# A Minibinder on Arylamine N-Acetyltransferase: Reading the Interface

The surface covered here is a mixed one. A short helix runs into an extended loop, and a second helix follows. Beside them lie an aromatic patch and, at the edges, a loop and two strands. The loop offers free backbone for pairing, while the helices and the patch offer greasy side chains. The target is a bacterial arylamine N-acetyltransferase. All structures and binding effects described here are computed predictions, not laboratory measurements.

Target sequence: MDNLYRRYLKLLDVKFGRQDMATLRRIFRAQVNRIPFENLSKVYYKSQQGRMTIPDFAQFLDGIERFHFGGTCYSNNYYLYLLLDYLGYDIRLCGADMSEPDGHMVSIATFEGREYLLDVGYAAPFLEPLPRDLDQPYEIVSGTNRYVLQPQDANGNSHLQLIQNEIEIHGYSQTNDQIH

Starting binder sequence: MIEIVIQRGRALVKARMRDGEPEVPEARAPTPESFRRGLREILRLLERAARQDPRLERQAALIRLILAR

Predicted starting complex, target first:
């Protein structure tokens, strides 16, 4: 196992034995609970190095270990995608439109004919992969927030809503095409 | 406007500056001690970096308000 991926699993405190759904759920939950979505570390990297605010893989892991950093979708979702792809899961990275085109990214995992949206980069308590292949909305409630994943449209795109007081106040439209 | 967002599991902290004044931070679940330790580490790093980039002082000030709760 490549040193970066071994180190990532160690930081998640997850032993990988088989690429099954139970292990995917353990990795996802460990990511959500141990690695924050946060918008602070990018400021640190920029101020220290004069470079892009998105850390490379080694810097991402260093930030978690040394400083309890995490990141936004461009690091959290991206590096989780790389980990799960390395471990042999059927996973693809997709763009998503927010207030601007391609302002977000998420992963789609396929396992035994089922599809799951994986998002650890949206400042939401998504403690499990979200089933995206349902014929009805899938809902997560946390305090006054309702997060609703609508059924796929005719093009296979998903729409995630954040609803407060019966009003959609945020969300994104995940596009079905893989990005690279 | 400057906004800090930190989401880990069910714990959410939001803090923002409006018109040069900090707003009361939003928190939705008890803040675990490991999360507060992480915030203190980020604060120390930001305070050092703010000596060279004063724009970072606003984020540091918001983190101090979060930790004061």
């Amino acid at each position: 196992m490549d040193n970066l991926y071994r180190r990532y699993l160690k930081l998640l405190d997850v032993k990988f034995g088989r690429q099954d759904m139970a292990t995917l759920r353990r990795i996802f939950r460990a990511q959500v609970n141990r690695i924050p979505f946060e918008n602070l570390s990018k400021v640190y990297y920029k101020s220290q190095q004069g470079r892009m605010t998105i850390p490379d893989f080694a810097q991402f892991l260093d930030g978690i270990e040394r400083f309890h950093f995490g990141g936004t979708c461009y690091s959290n979702n991206y590096y989780l995608y790389l980990l799960l792809d390395y471990l042999g899961y059927d996973i693809r990275l997709c763009g998503a439109d927010m207030s601007e085109p391609d302002g977000h990214m998420v992963s789609i995992a396929t396992f035994e004919g089922r599809e799951y949206l994986l998002d650890v980069g949206y400042a939401a308590p998504f403690l499990e992969p979200l089933p995206r292949d349902l014929d009805q909305p899938y809902e997560i409630v946390s305090g006054t927030n309702r997060y609703v994943l609508q059924p796929q449209d005719a093009n296979g795109n998903s729409h995630l809503q954040l609803i407060q007081n019966e009003i959609e106040i945020h969300g994104y439209s995940q596009t079905n095409d893989q990005i690279h | 406007m400057i906004e800090i967002v930190i989401q880990r599991g069910r714990a959410l902290v939001k803090a923002r500056m409006r018109d040069g004044e900090p707003e009361v931070p939003e928190a939705r679940a008890p803040t675990p001690e490991s999360f507060r330790r992480g915030l203190r580490e980020i604060l120390r790093l930001l305070e050092r970096a703010a000596r060279q980039d004063p724009r970072l002082e606003r984020q540091a000030a918001l983190i101090r308000l979060i930790l004061a709760r």

The binder, a 69-residue minibinder, lays its first strand along target loop residues Ile35 to Asn39. The backbones of binder Val5 and Gln7 pair with those of target Asn39 and Phe37, and binder Gly9 pairs with target Val32. Two binder helices cover target Leu40, Val43, Tyr44 and Ser47, along with Phe67 and Phe69. Each mutant below is compared with the template, the best design so far, which is replaced only by a mutant predicted to bind better.

## The first strand against the loop

The first mutant combines Ile6 to Phe with Leu45 to Val. In the template, Ile6 on strand 1 lies against target Glu38 and Leu40, and Leu45 on helix 1 against target Tyr44, Phe67 and Phe69. In silico, the double mutation should lower affinity for the target, so the template stands. The modelled binder shifts: Phe6 now meets Pro36 and His68, Val45 meets Val43 and Ser47, and the backbone pairing of Val5 and Gln7 with the loop is lost. A bulkier residue 6 may not fit beside the loop, though the two mutations cannot be separated.

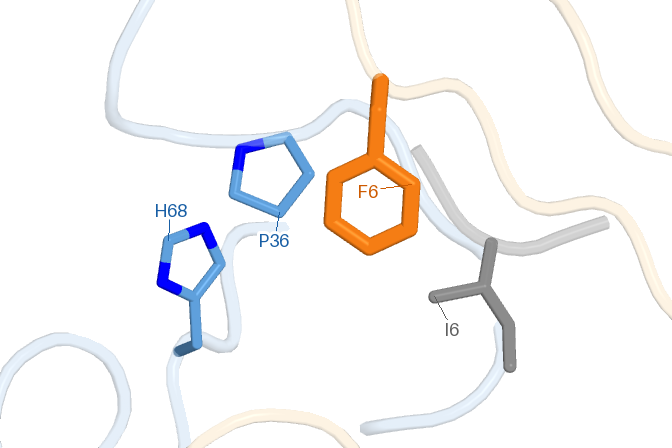
Ile6 to Phe, with the old side chain in gray, the new one in orange and target residues Pro36 and His68 in blue. Throughout, dashed lines are the polar contacts of just the one model drawn; the description keeps to bonds found in a majority of the models.

The next mutation is Val5 to His, on the same strand. Val5 rests on target Phe37, and its backbone hydrogen-bonds with Asn39. Judged against the template, this mutation is predicted to confer diminished binding. His5 still touches Phe37 and gains Ala123, but its backbone now pairs with Phe37 instead of Asn39. A polar ring is probably a poorer partner than valine for this apolar contact.

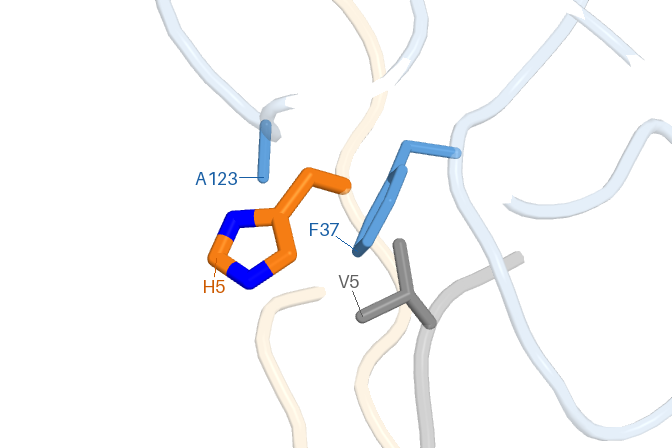
Val5 to His, with target residues Phe37 and Ala123.

## The third strand at the edge

Here Glu3 to Ile is paired with Arg28 to Ala. The backbone of Glu3 hydrogen-bonds to target Asn39, while Arg28, on strand 3, makes only slight contact with target Asn145 and Gln164. Taken together, the two mutations may well leave the binder holding the target less tightly than the template does. The model does not place this mutant reliably, so its contacts cannot explain the loss.

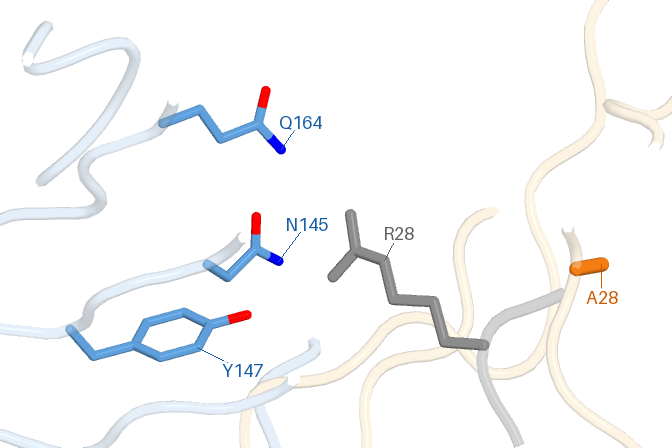
Arg28 to Ala, with target residues Asn145, Tyr147 and Gln164.

Arg28 to Gly tests the same position by itself, starting from the same light contacts with Asn145 and Gln164. The variant is predicted to bind the target worse. Its placement is again unreliable, but glycine, like alanine, removes a long, polar, charged side chain from a polar edge, which may be part of the cost.

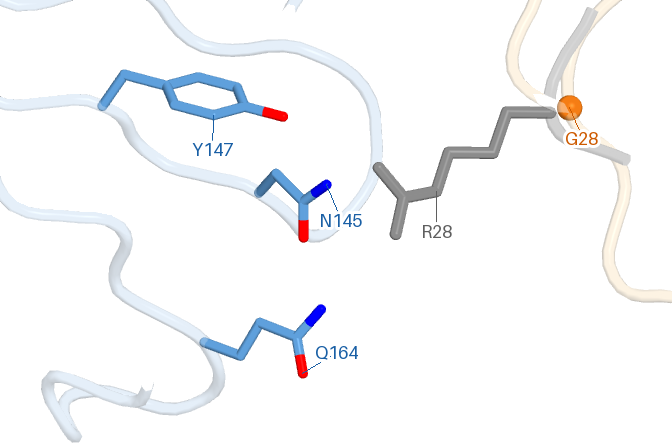
Arg28 to Gly, with target residues Asn145, Tyr147 and Gln164.

## Strand 1 and its turn

Gln7 to Tyr returns to strand 1. Gln7 pairs backbone to backbone with target Phe37 and lies against Phe37, Ala123 and Ala124. With this mutation, predicted binding comes out weaker than for the template. Tyr7 turns to His68, touching it and hydrogen-bonding with it, but the binder shifts and Val5 loses its backbone bonds to Asn39. The larger aromatic ring probably does not fit where glutamine sat.

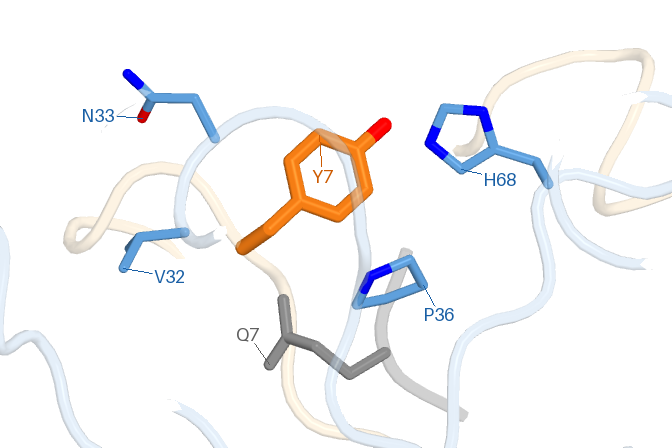
Gln7 to Tyr, with target residues Val32, Asn33, Pro36 and His68.

Ile4 to Asn comes together with Leu56 to Met. Ile4 covers target Leu40, and Leu56, on helix 2, covers Val43 and Ser47. If both mutations are applied to the binder, predicted binding will go down, and by a large margin. No trustworthy placement emerges for the mutant. Polar asparagine is an unlikely partner for Leu40, but the share owed to each mutation stays unknown.

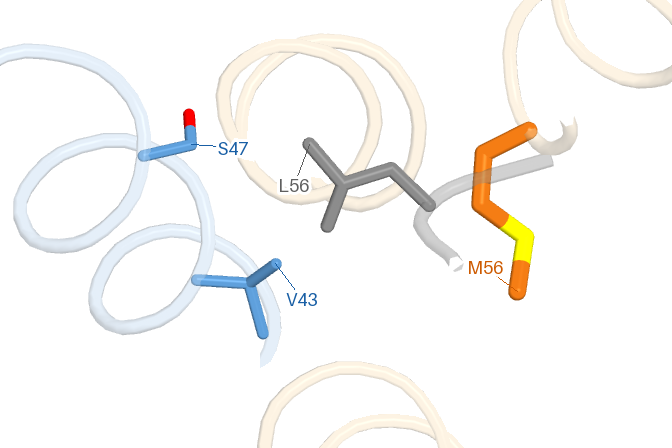
Leu56 to Met, with target residues Val43 and Ser47.

Gly9 to Val changes the loop just after strand 1, where the glycine backbone pairs with that of target Val32. In silico, this mutation should lower affinity for the target severely. The model gives no dependable pose. Valine adds bulk and restricts the backbone, which may be incompatible with this close approach.

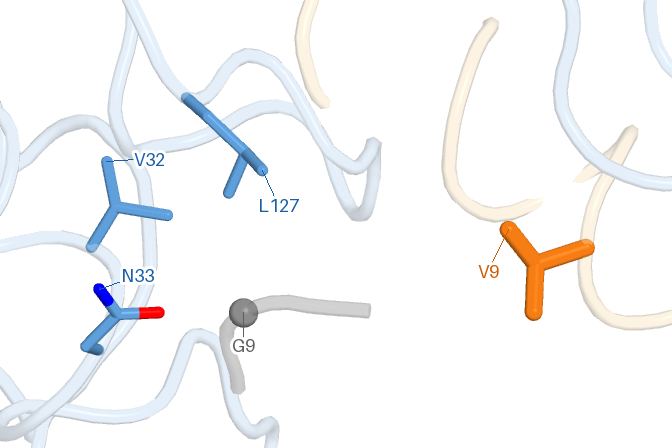
Gly9 to Val, with target residues Val32, Asn33 and Leu127.

Ile4 to Val and Arg8 to Leu are made together. Ile4 covers target Leu40. The Arg8 side chain hydrogen-bonds to the backbone of Asn33 and lies against Asn33, Arg34 and Pro36. Judged against the template, the pair is predicted to confer improved binding, and this mutant becomes the new template. Val4 keeps Leu40, while Leu8 gives up the hydrogen bond but touches Ile35 as well as the old neighbors. Ser34 also gains a hydrogen bond to His68. An apolar residue 8 plausibly suits Ile35 and Pro36 better, although the mutations were not tested apart.

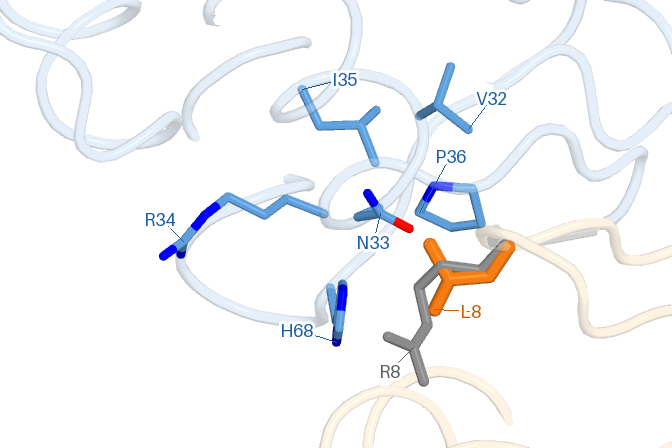
Arg8 to Leu, with target residues Val32, Asn33, Arg34, Ile35, Pro36 and His68.

## The helices and the aromatic patch

Glu41 to Ser, on helix 1, is combined with Gln59 to Tyr, on helix 2. Glu41 touches target Tyr44 and Phe67; Gln59 has no lasting contact. Taken together, these mutations may well make the binder hold the target far less tightly than the template. The binder shifts, neither new residue settles on the target, and Ser34 and Phe35 lose His68. The loss of those neighbors may matter more than either new side chain.

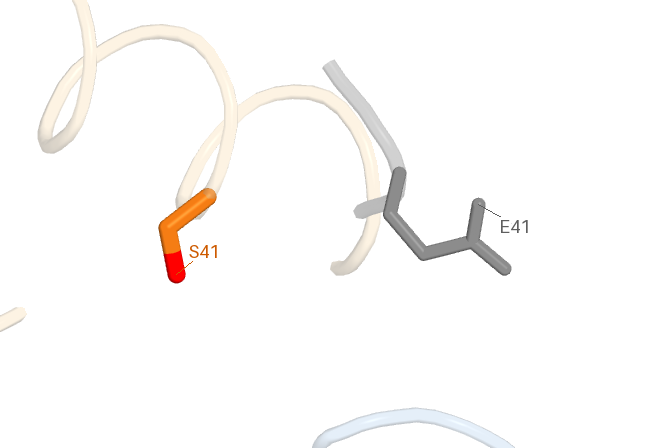
Glu41 to Ser, where no target residue lies close enough to be drawn.

Three mutations follow together: Ile6 to Val, Arg58 to Val and Ala68 to Ser. Ile6 covers target Glu38 and Leu40, while the other two positions, both on helix 2, do not touch the target. The triple variant is predicted to bind the target worse. Val6 keeps Glu38 but loses Leu40, perhaps because its side chain is shorter. Positions 58 and 68 remain free of the target, though their effects are not isolated.

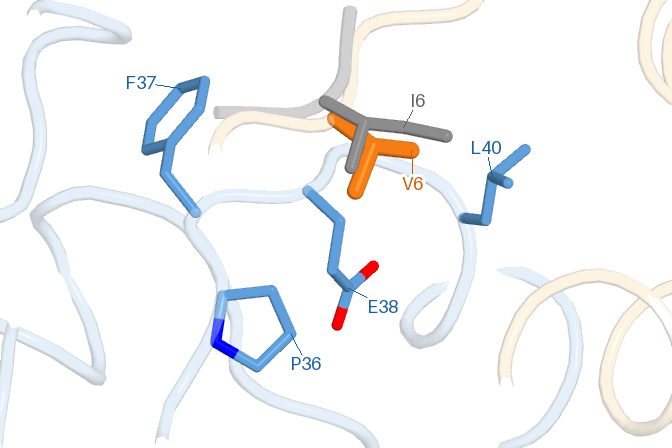
Ile6 to Val, with target residues Pro36, Phe37, Glu38 and Leu40.

Val24 to Ile changes a binder loop residue that does not contact the target. With this mutation, predicted binding comes out stronger than for the template, and the mutant is carried forward. Ile24 does not touch the target either. Glu26 gains a hydrogen bond to Asn145 and Val5 gains contact with Asn39, but these contacts do not show how residue 24 brings the change about.

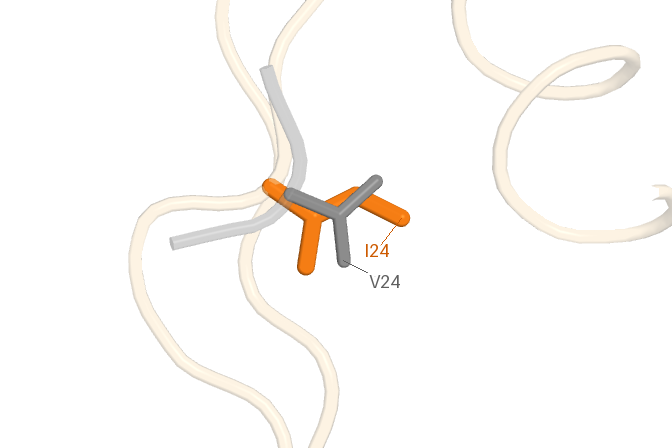
Val24 to Ile, where no target residue lies close enough to be drawn.

Ile6 to Leu now tests position 6 alone, with Ile6 again covering Glu38 and Leu40. If this mutation is applied to the binder, predicted binding will go down. Leu6 grazes Phe37 and Glu38 and loses Leu40. Leucine is as large and as greasy as isoleucine, so the shape of the side chain probably matters here.

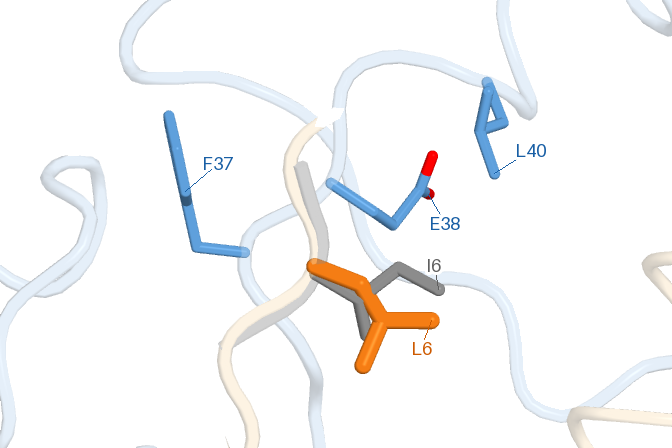
Ile6 to Leu, with target residues Phe37, Glu38 and Leu40.

Arg10 to Ser is joined by Glu41 to Ser. Arg10, in the loop after strand 1, lies against target Leu127, and Glu41 against Phe67. In silico, the double mutation should lower affinity for the target. Ser10 only brushes Pro125 and Leu127, and Ser41 only brushes Phe67 and His68. Serine is too short to replace either contact fully, which may explain the loss.

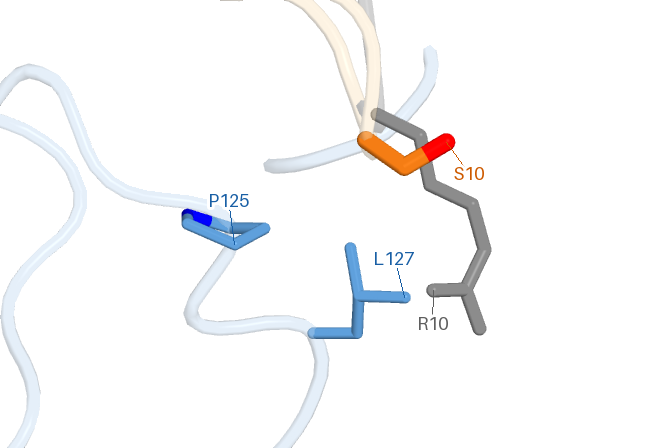
Arg10 to Ser, with target residues Pro125 and Leu127.

Gln59 to Tyr returns, this time with Ala60 to Val. Gln59 lightly touches target Leu40 and Val43; Ala60 does not reach the target. Judged against the template, the pair is predicted to confer improved binding, and it becomes the new template. Tyr59 rests on Val43, Val60 stays clear of the target, and Ile42 and Leu45 gain contact with Phe67. The larger aromatic ring may cover Val43 better, but Val60 may contribute too.

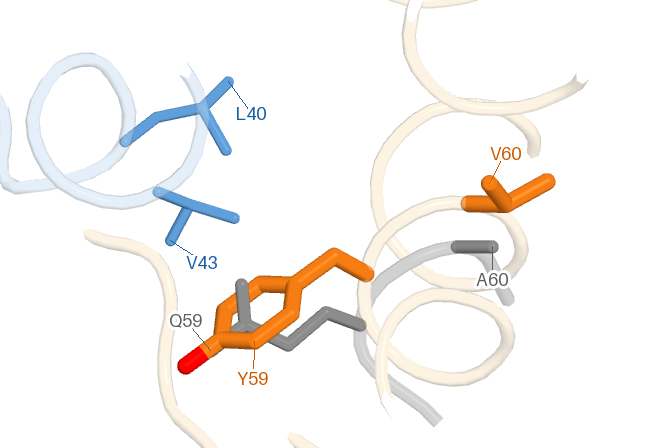
Gln59 to Tyr and Ala60 to Val, with target residues Leu40 and Val43.

Ser34 to Asp and Leu46 to Ala both fall on helix 1. Ser34 hydrogen-bonds with target His68, and Leu46 lightly touches Tyr44 and Ser47. Taken together, they may well leave the binder holding the target far less tightly than the template. The binder shifts, Asp34 loses the target, and Ala46 merely grazes Leu40. The smaller alanine probably buries less surface, though the mutations are not separated.

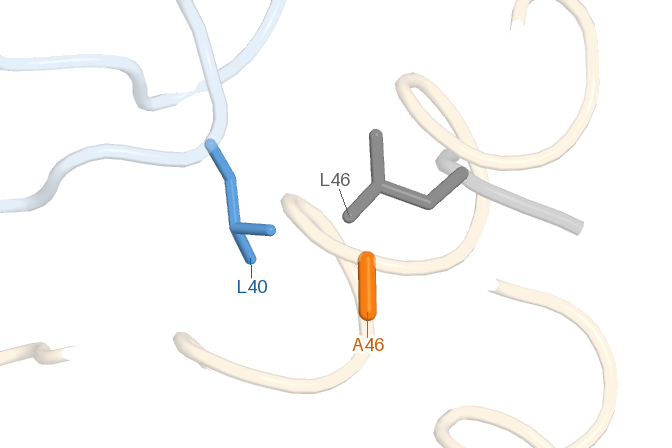
Leu46 to Ala, with target residue Leu40.

Leu8 to Ile, Gly38 to Lys and Glu41 to Ser come next as a set. Leu8 covers Asn33, Arg34, Ile35 and Pro36; Gly38 barely reaches Phe67; Glu41 lies on Phe67. The triple variant is predicted to bind the target better, and it replaces the template. Ile8 keeps Asn33, Arg34 and Pro36, Lys38 lies against His68, and Ser41 has only slight contact with His68. Arg28 also gains a hydrogen bond to Thr144. Lysine's longer side chain may add useful contact, but the credit cannot be divided.

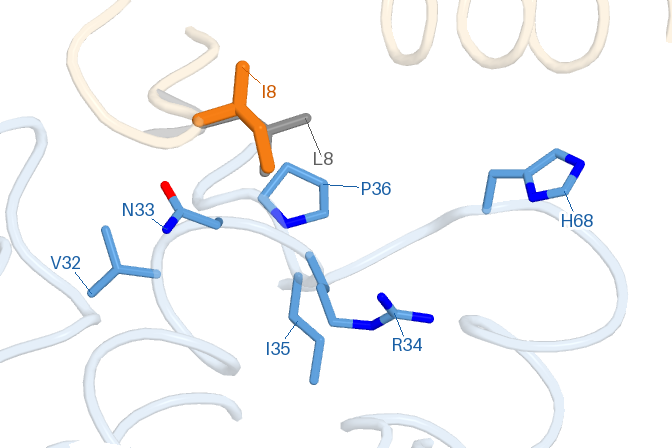
Leu8 to Ile, with target residues Val32, Asn33, Arg34, Ile35, Pro36 and His68.

Finally, Met17 to Ala is paired with Lys38 to Gly. Met17, on strand 2, does not contact the target, whereas Lys38 lies against His68. With both mutations, predicted binding comes out weaker than for the template, which therefore remains. Gly38 leaves only a trace of contact with Phe67 and His68, and Ile42 loses His68. Losing the lysine side chain may contribute, but Met17 to Ala could also play a part.

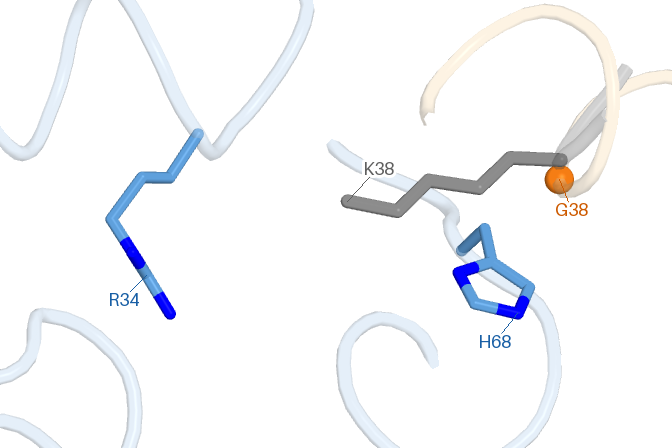
Lys38 to Gly, with target residues Arg34 and His68.

The best design is thus the mutant carrying Ile8, Lys38 and Ser41 on top of Val4, Ile24, Tyr59 and Val60. It is predicted to bind far better than the starting design.

Final binder sequence: MIEVVIQIGRALVKARMRDGEPEIPEARAPTPESFRRKLRSILRLLERAARQDPRLERYVALIRLILAR

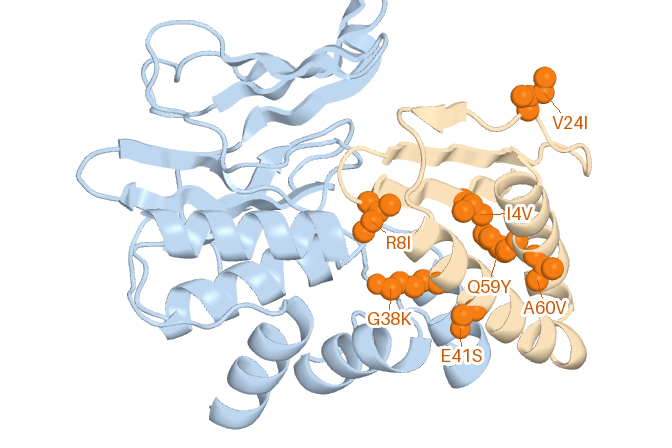
The whole final complex, with the target in pale blue, the binder in pale orange and the side chains that differ from the start as orange spheres.

## What this target wants from a binder

The predictions favor a first strand that keeps its backbone pairing with Phe37 and Asn39. Position 5 favors valine over histidine, and position 7 favors glutamine over tyrosine. Position 6 favors isoleucine: leucine alone is predicted to be worse, and phenylalanine and valine also fare worse in combinations. Position 4 accepts isoleucine or valine over Leu40, while asparagine appears only in a poor pair. Position 9 favors glycine, and bulk there is best avoided.

Position 8 appears to suit a greasy side chain, leucine or isoleucine, beside Pro36, though neither was tested alone. At the edge, position 28 favors arginine over glycine, and probably over alanine. On the helices, leucines at 45, 46 and 56 cover greasy surface, and the combinations that replace them all fare worse. Lysine at 38 looks useful near His68, but this remains unisolated. Tyrosine at 59 and serine at 41 each appear in both better and worse combinations, so their value seems to depend on context. Isoleucine at 24 helps in the predictions without touching the target, a reminder that contacts do not explain everything.